Side-chain substitutions in a minibinder directed at an EH domain-containing protein

A single tryptophan, set in a helix beside a loop rich in aspartate, distinguished the site studied here. The target was an EH domain-containing protein from Protostomia, and the binder was a 70-residue minibinder that faced it with two helices.

Target sequence: MSTLSHFSGAFDGVEDIASPFGYRKGEGIDAGYGEVDWICNRDRARTDPIFESLQPVDGKISGAAAKSELIKSKLPNNVLSKIWKLSDYDQDGFLDIEEFALAMHLINVKMDGNELPTALPLHLVPPCKRRAD

Starting binder sequence: QKKKKSSKTIAEIRYLLDNLFFFSMFVYDAIIELRRRRGGGAAAAEERELISYFLKIEEKNYNKIKELLQ

Predicted structure:
């Protein structure tokens, strides 16, 4: 056990009864919950130039283009596949610039040692897509 | 005006087909990695979710291609 004591939330949970992913506010997948601004906006100054460098067509990038960037995280392919699935709101195999920012955010969530959910929580859905009835 | 279903439409169809091919290989590689983790019930559920996701991609891209060919 390398005892990265800095990561105190996930392994302190003798009280898993309350919520397996119920970290303190602002941790893991719950980061940004209840905040006015979409949390992925914090990284867009960094991720938007990367997205544009991937030469989007009609505002979207293909899976091949996006994966070439995501594999730099060195996460396993099954994890990257899940991140892509969660980020691809339309589930058509392409990402727009906001979905790409979300994917990069989910990489950070996983790199911090947190679990990814089966379905994307509402606070992480890009704001422009939350009213698609 | 007469609509040309020539180079632009063909390029768009190729783009969609290339993306389908990419995802077939991507999902295949991911499933192989999940199966390497033998004995995980969560791995089996994750495999089914990835297959379902690929089938949705396939359906949407195929329907787009059909539309472009009309």
């Amino acid at each position: 056990m390398s005892t990265l004591s800095h990561f105190s939330g996930a392994f302190d949970g003798v009280e898993d009864i309350a919520s397996p992913f119920g970290y303190r506010k602002g941790e893991g997948i719950d980061a940004g919950y209840g905040e006015v601004d979409w949390i992925c906006n914090r990284d867009r100054a960094r991720t938007d130039p990367i997205f544009e460098s991937l030469q989007p067509v009609d505002g979207k990038i293909s899976g091949a283009a996006a994966k070439s960037e995501l594999i730099k995280s060195k996460l396993p392919n099954n994890v990257l596949s899940k991140i892509w699935k969660l980020s691809d709101y339309d589930q058509d195999g392409f990402l727009d610039i906001e979905e790409f920012a979300l994917a990069m955010h989910l990489i950070n969530v996983k790199m911090d040692g947190n679990e990814l959910p089966t379905a994307l929580p509402l606070h992480l859905v890009p704001p422009c897509k939350r009213r698609a009835d | 005006q007469k609509k040309k279903k020539s180079s632009k439409t063909i390029a768009e169809i190729r783009y969609l087909l290339d993306n389908l091919f990419f995802f077939s290989m991507f999902v295949y590689d991911a499933i192989i990695e999940l199966r390497r983790r033998r004995g995980g019930g969560a791995a089996a559920a994750e495999e089914r979710e990835l297959i379902s996701y690929f089938l949705k991609i396939e359906e949407k891209n195929y329907n787009k291609i059909k539309e472009l060919l009309q």

All structures and changes in binding were predicted computationally, and none was measured in the laboratory. Each candidate was made from the best design so far, termed the working design. Initially, binder F23 and Y53 both touched the tryptophan, target W84.

1. The first candidate substituted F to I at position 23, where the ring lay against target G63, W84 and G93. Its affinity was estimated to be close to that of the starting design, which was retained. Isoleucine lost target G63 but still reached W84 and G93, suggesting that an aromatic ring was dispensable here.

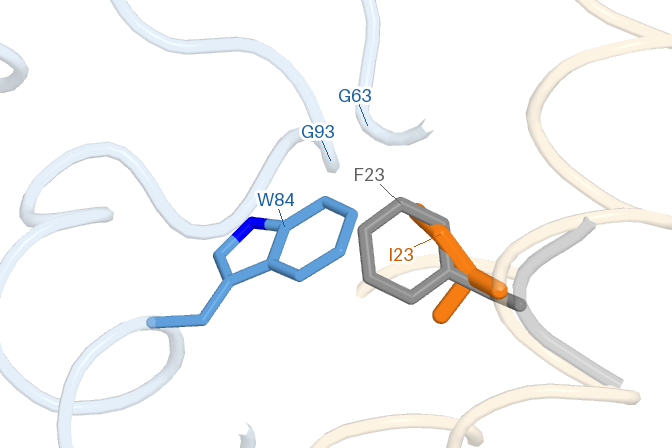
F to I at position 23, with the old side chain in gray, the new in orange, and target G63, W84 and G93 in blue. Each close-up shows one of several predicted models, with close polar atoms joined by dashes; the discussion ignores those that don't recur across predictions.

2. L to K at position 50 replaced a second-helix leucine that rested on target S81. Introducing it raised the predicted affinity, and the candidate became the working design. Lysine hydrogen-bonded to target S81 and the backbone of N78, while binder E46 gained a salt bridge to target K82. A long hydrogen-bond donor probably suited this polar patch better than leucine.

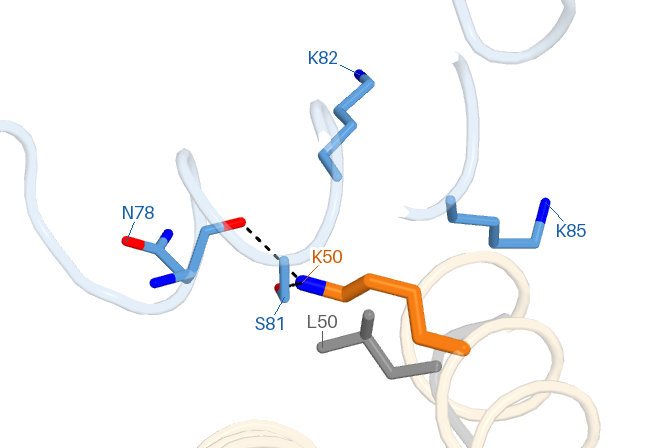
L to K at position 50, beside target N78, S81, K82 and K85.

3. F to S at position 26 was combined with E to R at position 49. The phenylalanine had touched target L80 and S81, whereas the glutamate only grazed target K85 and T118. Upon these substitutions, the complex was predicted to form far less readily, and both were discarded. No reliable binding geometry emerged. Loss of the ring's packing was a plausible cause, although neither substitution was tested alone.

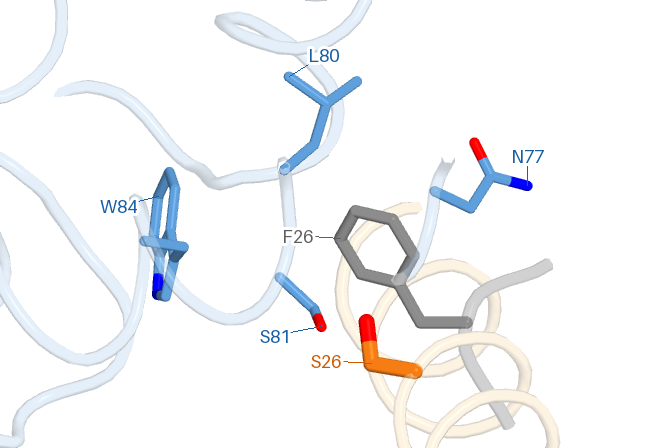
F to S at position 26, beside target N77, L80, S81 and W84.

4. Y to F at position 53 accompanied N to H at position 61. The tyrosine had contacted target W84, K85, D88 and Q91, hydrogen-bonding to W84 and D88; the asparagine had no stable partner in the working design. In the presence of the pair, modelled binding appeared greatly enhanced, and both were carried forward. Binder F53 kept only target K85 and Q91, H61 met target F94, and binder F26 now reached target W84. The new ring contacts may have outweighed the lost hydrogen bonds, but neither substitution could be credited separately.

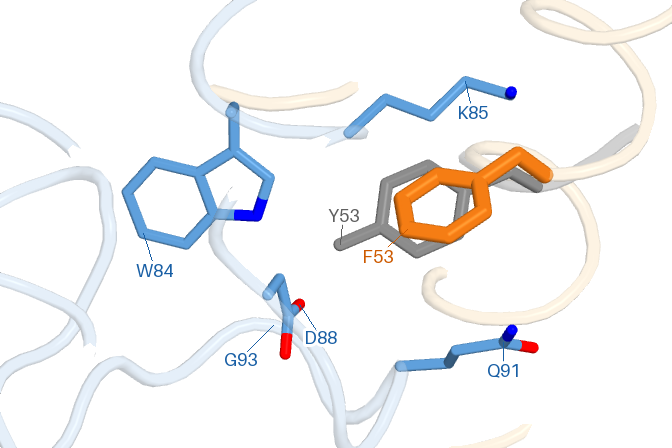
Y to F at position 53, beside target W84, K85, D88 and Q91.

5. A to Q at position 11 altered a first-helix residue with no lasting target contact. Predicted binding remained comparable, and alanine was kept. Glutamine also found no partner, consistent with a position outside the interface.

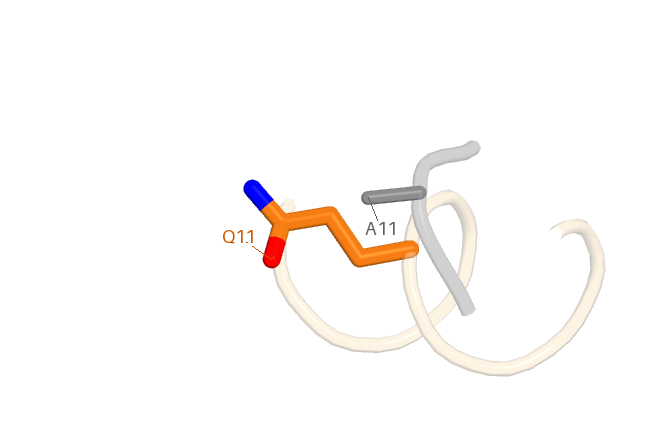
A to Q at position 11, with no target residue near enough to draw.

6. L to G at position 16 was paired with I to Y at position 57. The leucine had brushed target F94, and the isoleucine had lain along target Q91, D92 and G93. Relative to the working design, the pair seemed to strongly disfavor complex formation in the prediction and was dropped. Tyrosine kept the loop contacts and hydrogen-bonded to target D88, but glycine made no stable contact and binder N19 lost its bond to the target G93 backbone. Glycine may have loosened the helix, or tyrosine may have crowded the loop.

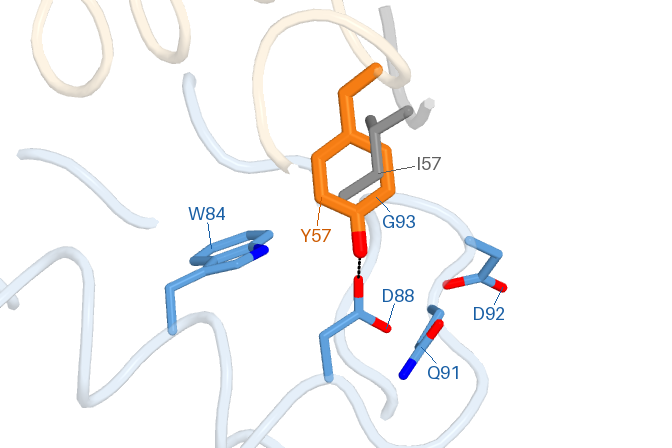
I to Y at position 57, beside target D88, Q91, D92 and G93.

7. K to R at position 8 changed a first-helix residue that had no persistent contact with the target. The variant's affinity was estimated to be near that of the working design, which stood. Arginine likewise engaged nothing, so exchanging one positive side chain for another probably mattered little.

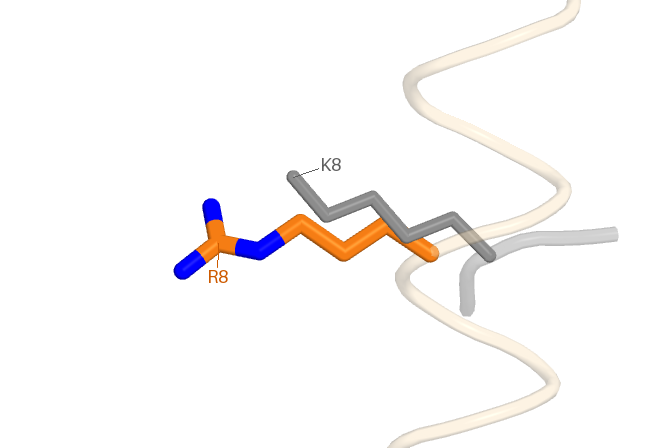
K to R at position 8, with no target residue near enough to draw.

8. K to L at position 50 reverted the lysine that bonded to target S81 and the N78 backbone and leaned on K82. Reintroducing leucine sharply lowered the computed affinity, so lysine stayed. Leucine touched only target S81, and binder F22 and F26 both lost target W84. The lysine's hydrogen bonds therefore seemed to help seat the wider interface.

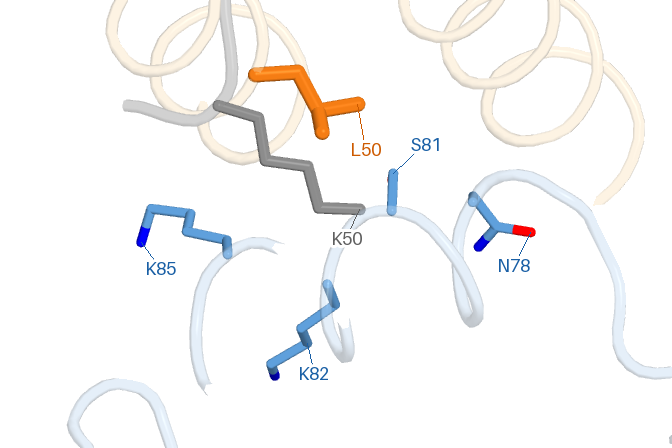
K to L at position 50, beside target N78, S81, K82 and K85.

9. F to L at position 22 replaced a first-helix ring lying against target G63, A64, K67 and W84. Upon this substitution, the modelled complex formed much less readily, and the candidate was set aside. Leucine retained only target G63 and K67, while binder F26 lost target L80 and W84. The smaller side chain apparently could not replace the ring's broad surface.

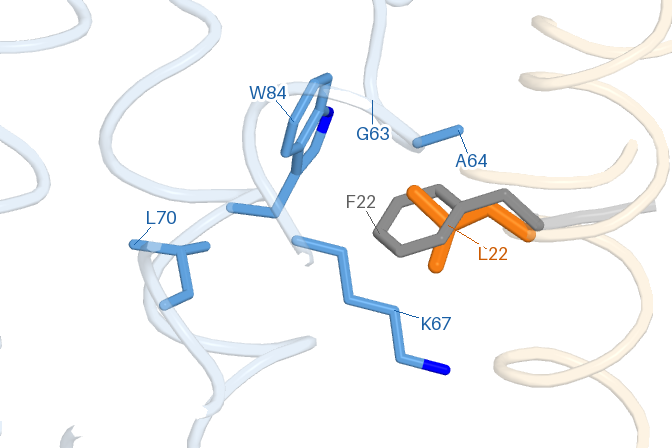
F to L at position 22, beside target G63, A64, K67 and W84.

10. N to F at position 19 replaced a first-helix asparagine that touched target S62 and hydrogen-bonded to the backbone of G63, A64 and G93. With phenylalanine present, predicted binding appeared greatly diminished, and asparagine was retained. The variant could not be placed reliably on the target, probably because a bulky ring could neither fit the amide's space nor supply its hydrogen bonds.

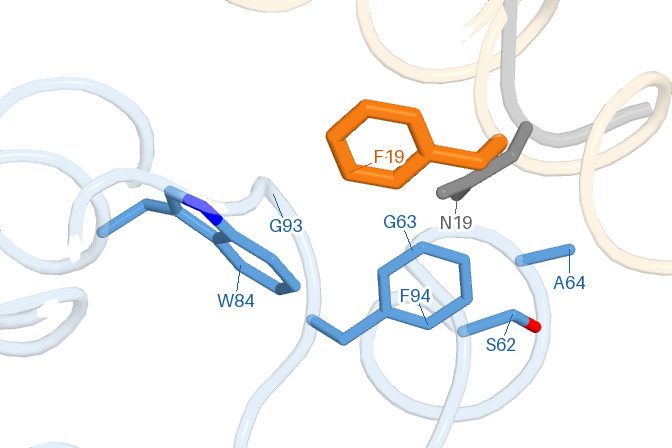
N to F at position 19, beside target S62, G63, A64 and G93.

11. K to L at position 50 was combined with F to Y at position 53. The lysine had engaged target N78, S81 and K82, and the phenylalanine target K85 and Q91. Computed binding deteriorated, and neither substitution was adopted. Leucine lay against target K82 and K85 without hydrogen bonds, while tyrosine regained its bonds to target W84 and D88. The decline was milder than with leucine alone, suggesting that tyrosine partly compensated in this setting.

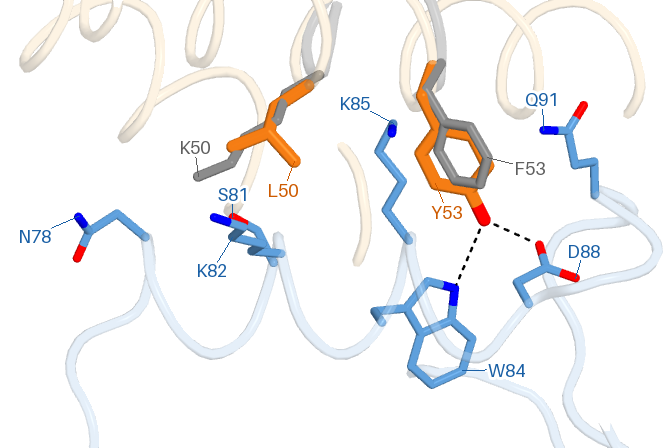
F to Y at position 53 and K to L at position 50, beside target N78, S81, W84 and D88.

12. F to R at position 22 put a charged side chain where the ring met target G63, A64, K67 and W84. Relative to the working design, it was predicted to disfavor complex formation strongly and was rejected. No dependable arrangement of the complex was obtained. Arginine was presumably ill suited to nonpolar packing next to the positive target K67.

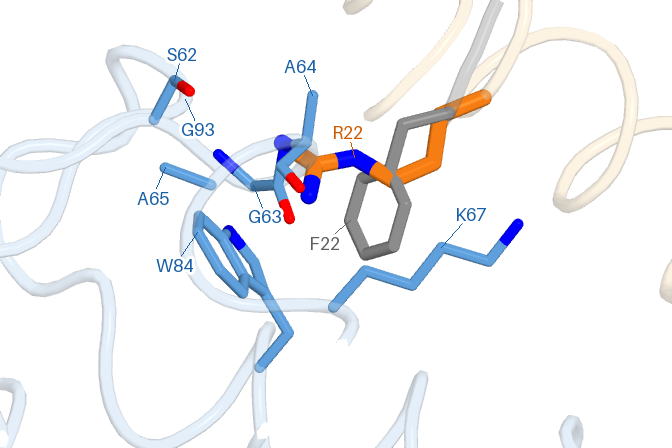
F to R at position 22, overlaid on the earlier design's pose beside target G63, A64, K67 and W84.

13. Y to F at position 15 removed the hydroxyl from a first-helix ring resting on target S62 and F94. The variant's affinity was estimated to be lower than that of the working design, so tyrosine stayed. Phenylalanine touched the same residues, and the contacts left the decline unexplained.

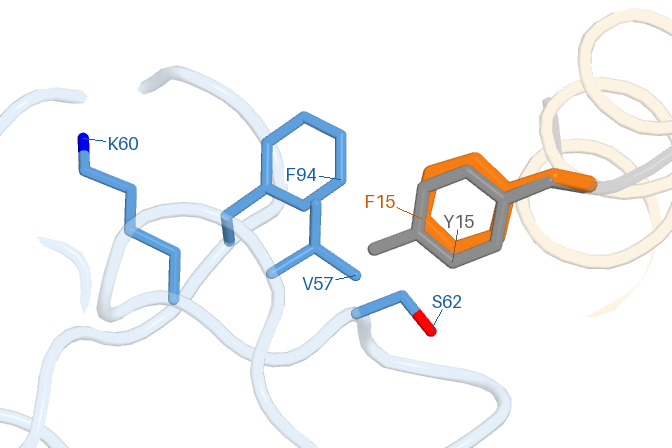
Y to F at position 15, beside target V57, K60, S62 and F94.

14. L to R at position 16 came with I to L at position 57. The original leucine had skimmed target F94, and the isoleucine had covered target Q91, D92 and G93. Introducing the pair lowered the expected affinity, and it was not kept. Arginine found no stable partner, binder L57 lacked the contact with target Q91, and binder N19 lost its bond to target G93 while gaining one to S62. As in candidate 6, the fit against the loop may have been disturbed by either substitution.

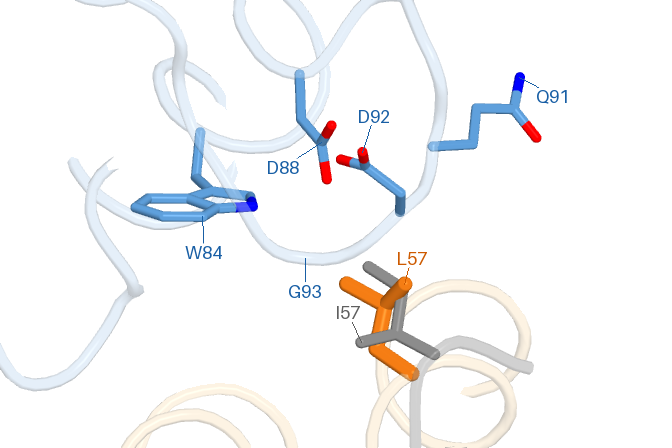
I to L at position 57, beside target Q91, D92 and G93.

15. F to W at position 53 enlarged the ring that lay on target K85 and Q91. Upon this substitution, the complex was predicted to form about as readily, and phenylalanine remained. Tryptophan added contacts with target W84 and D88 and a hydrogen bond from its backbone to Q91. However, binder F22 lost target W84 and binder I57 lost target D92, so gains and losses may have cancelled.

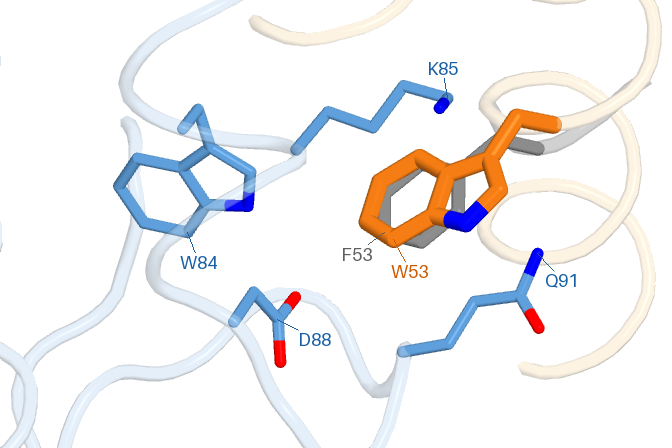
F to W at position 53, beside target W84, K85, D88 and Q91.

16. N to V at position 19 exchanged the amide bonded to the target backbone at G63, A64 and G93 for a small, branched side chain. In its presence, computed binding appeared severely diminished, and the candidate was discarded. The binder's placement was uncertain. Since valine fared like phenylalanine, lost hydrogen bonding was a likelier explanation than bulk alone.

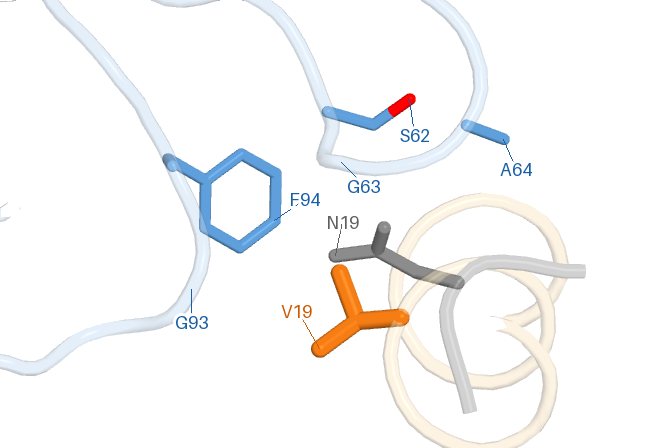
N to V at position 19, beside target S62, G63, A64 and G93.

17. F to V at position 22 shortened the side chain contacting target G63, A64, K67 and W84. Predicted binding deteriorated, and the working design was unchanged. Valine kept target G63, A64 and K67, but neither it nor binder F26 reached target W84, which probably accounted for the loss. The contacts did not establish why valine cost less than leucine.

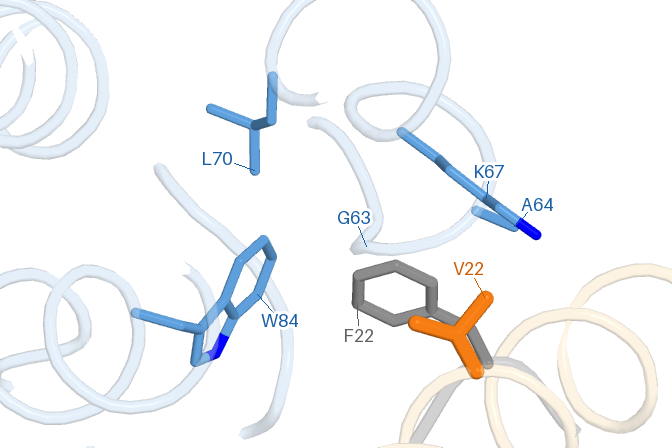
F to V at position 22, beside target G63, A64, K67 and W84.

18. E to D at position 49 shortened a second-helix acid that only just reached target K85 and T118. Relative to the working design, it seemed to leave modelled complex formation unaffected, and glutamate was kept. Aspartate still grazed target K85, suggesting a peripheral position where either acid served.

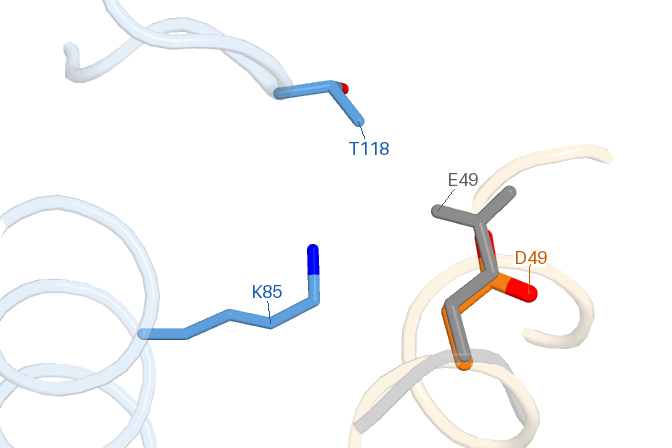
E to D at position 49, beside target K85 and T118.

19. F to T at position 22 placed a small polar residue where the ring had touched target G63, A64, K67 and W84. The variant's affinity was estimated to be far below that of the working design, and it was not adopted. Threonine kept all those partners except W84, which binder F26 also lost, and binder Y15 left target S62 and F94. As with the other replacements here, removing the ring seemed to unsettle packing beyond the position itself.

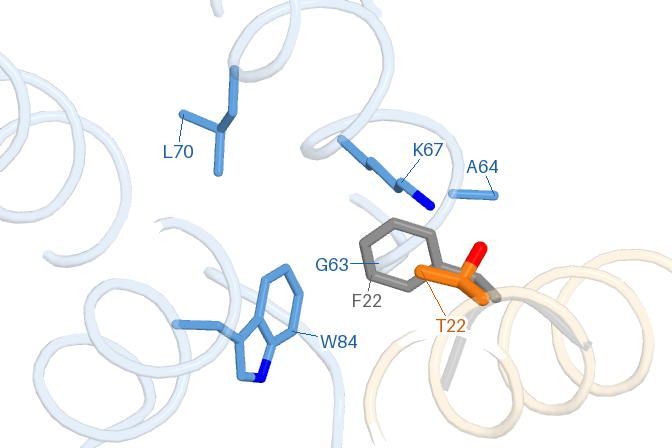
F to T at position 22, beside target G63, A64, K67 and W84.

The best design overall was candidate 4, which carried L to K at position 50, Y to F at position 53 and N to H at position 61. It was predicted to bind far better than the starting design, and its interface was modelled with confidence.

Final binder sequence: QKKKKSSKTIAEIRYLLDNLFFFSMFVYDAIIELRRRRGGGAAAAEEREKISFFLKIEEKHYNKIKELLQ

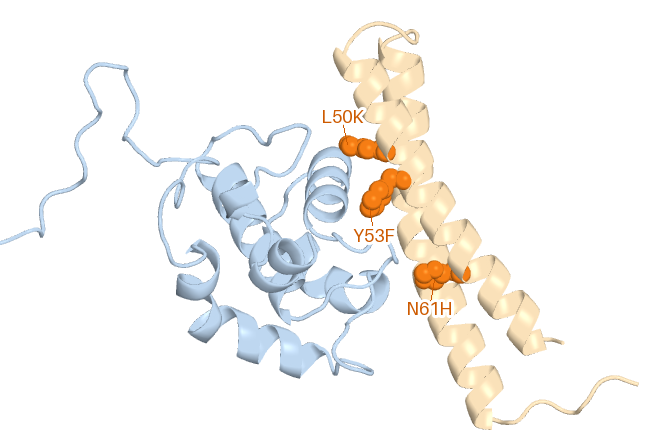
The whole final complex, with the target in pale blue, the binder in pale orange and side chains that differ from the start as orange spheres.

The predictions favored a binder that surrounded target W84 with nonpolar side chains, here F22, F23, F26 and F54, and flanked them with hydrogen bonds to the target backbone. The clearest preferences in the binder were for phenylalanine at position 22, asparagine at position 19 to bond with target G63, A64 and G93, and lysine at position 50 to bond with target N78 and S81. Tyrosine was preferred to phenylalanine at binder position 15. Binder F53 and H61 were favored as a pair, although position 53 also accepted tryptophan, and position 23 accepted isoleucine in the starting design. Modest substitutions at binder positions 8, 11 and 49 made little difference.

The predictions disfavored smaller or charged residues at binder position 22, nonpolar residues at 19 and leucine at 50. They also supported keeping binder L16, F26 and I57, though only on the evidence of paired substitutions. New contacts were not enough to improve predicted binding when they came with the loss of the bond between binder N19 and target G93, or of the packing between binder F22 and target W84.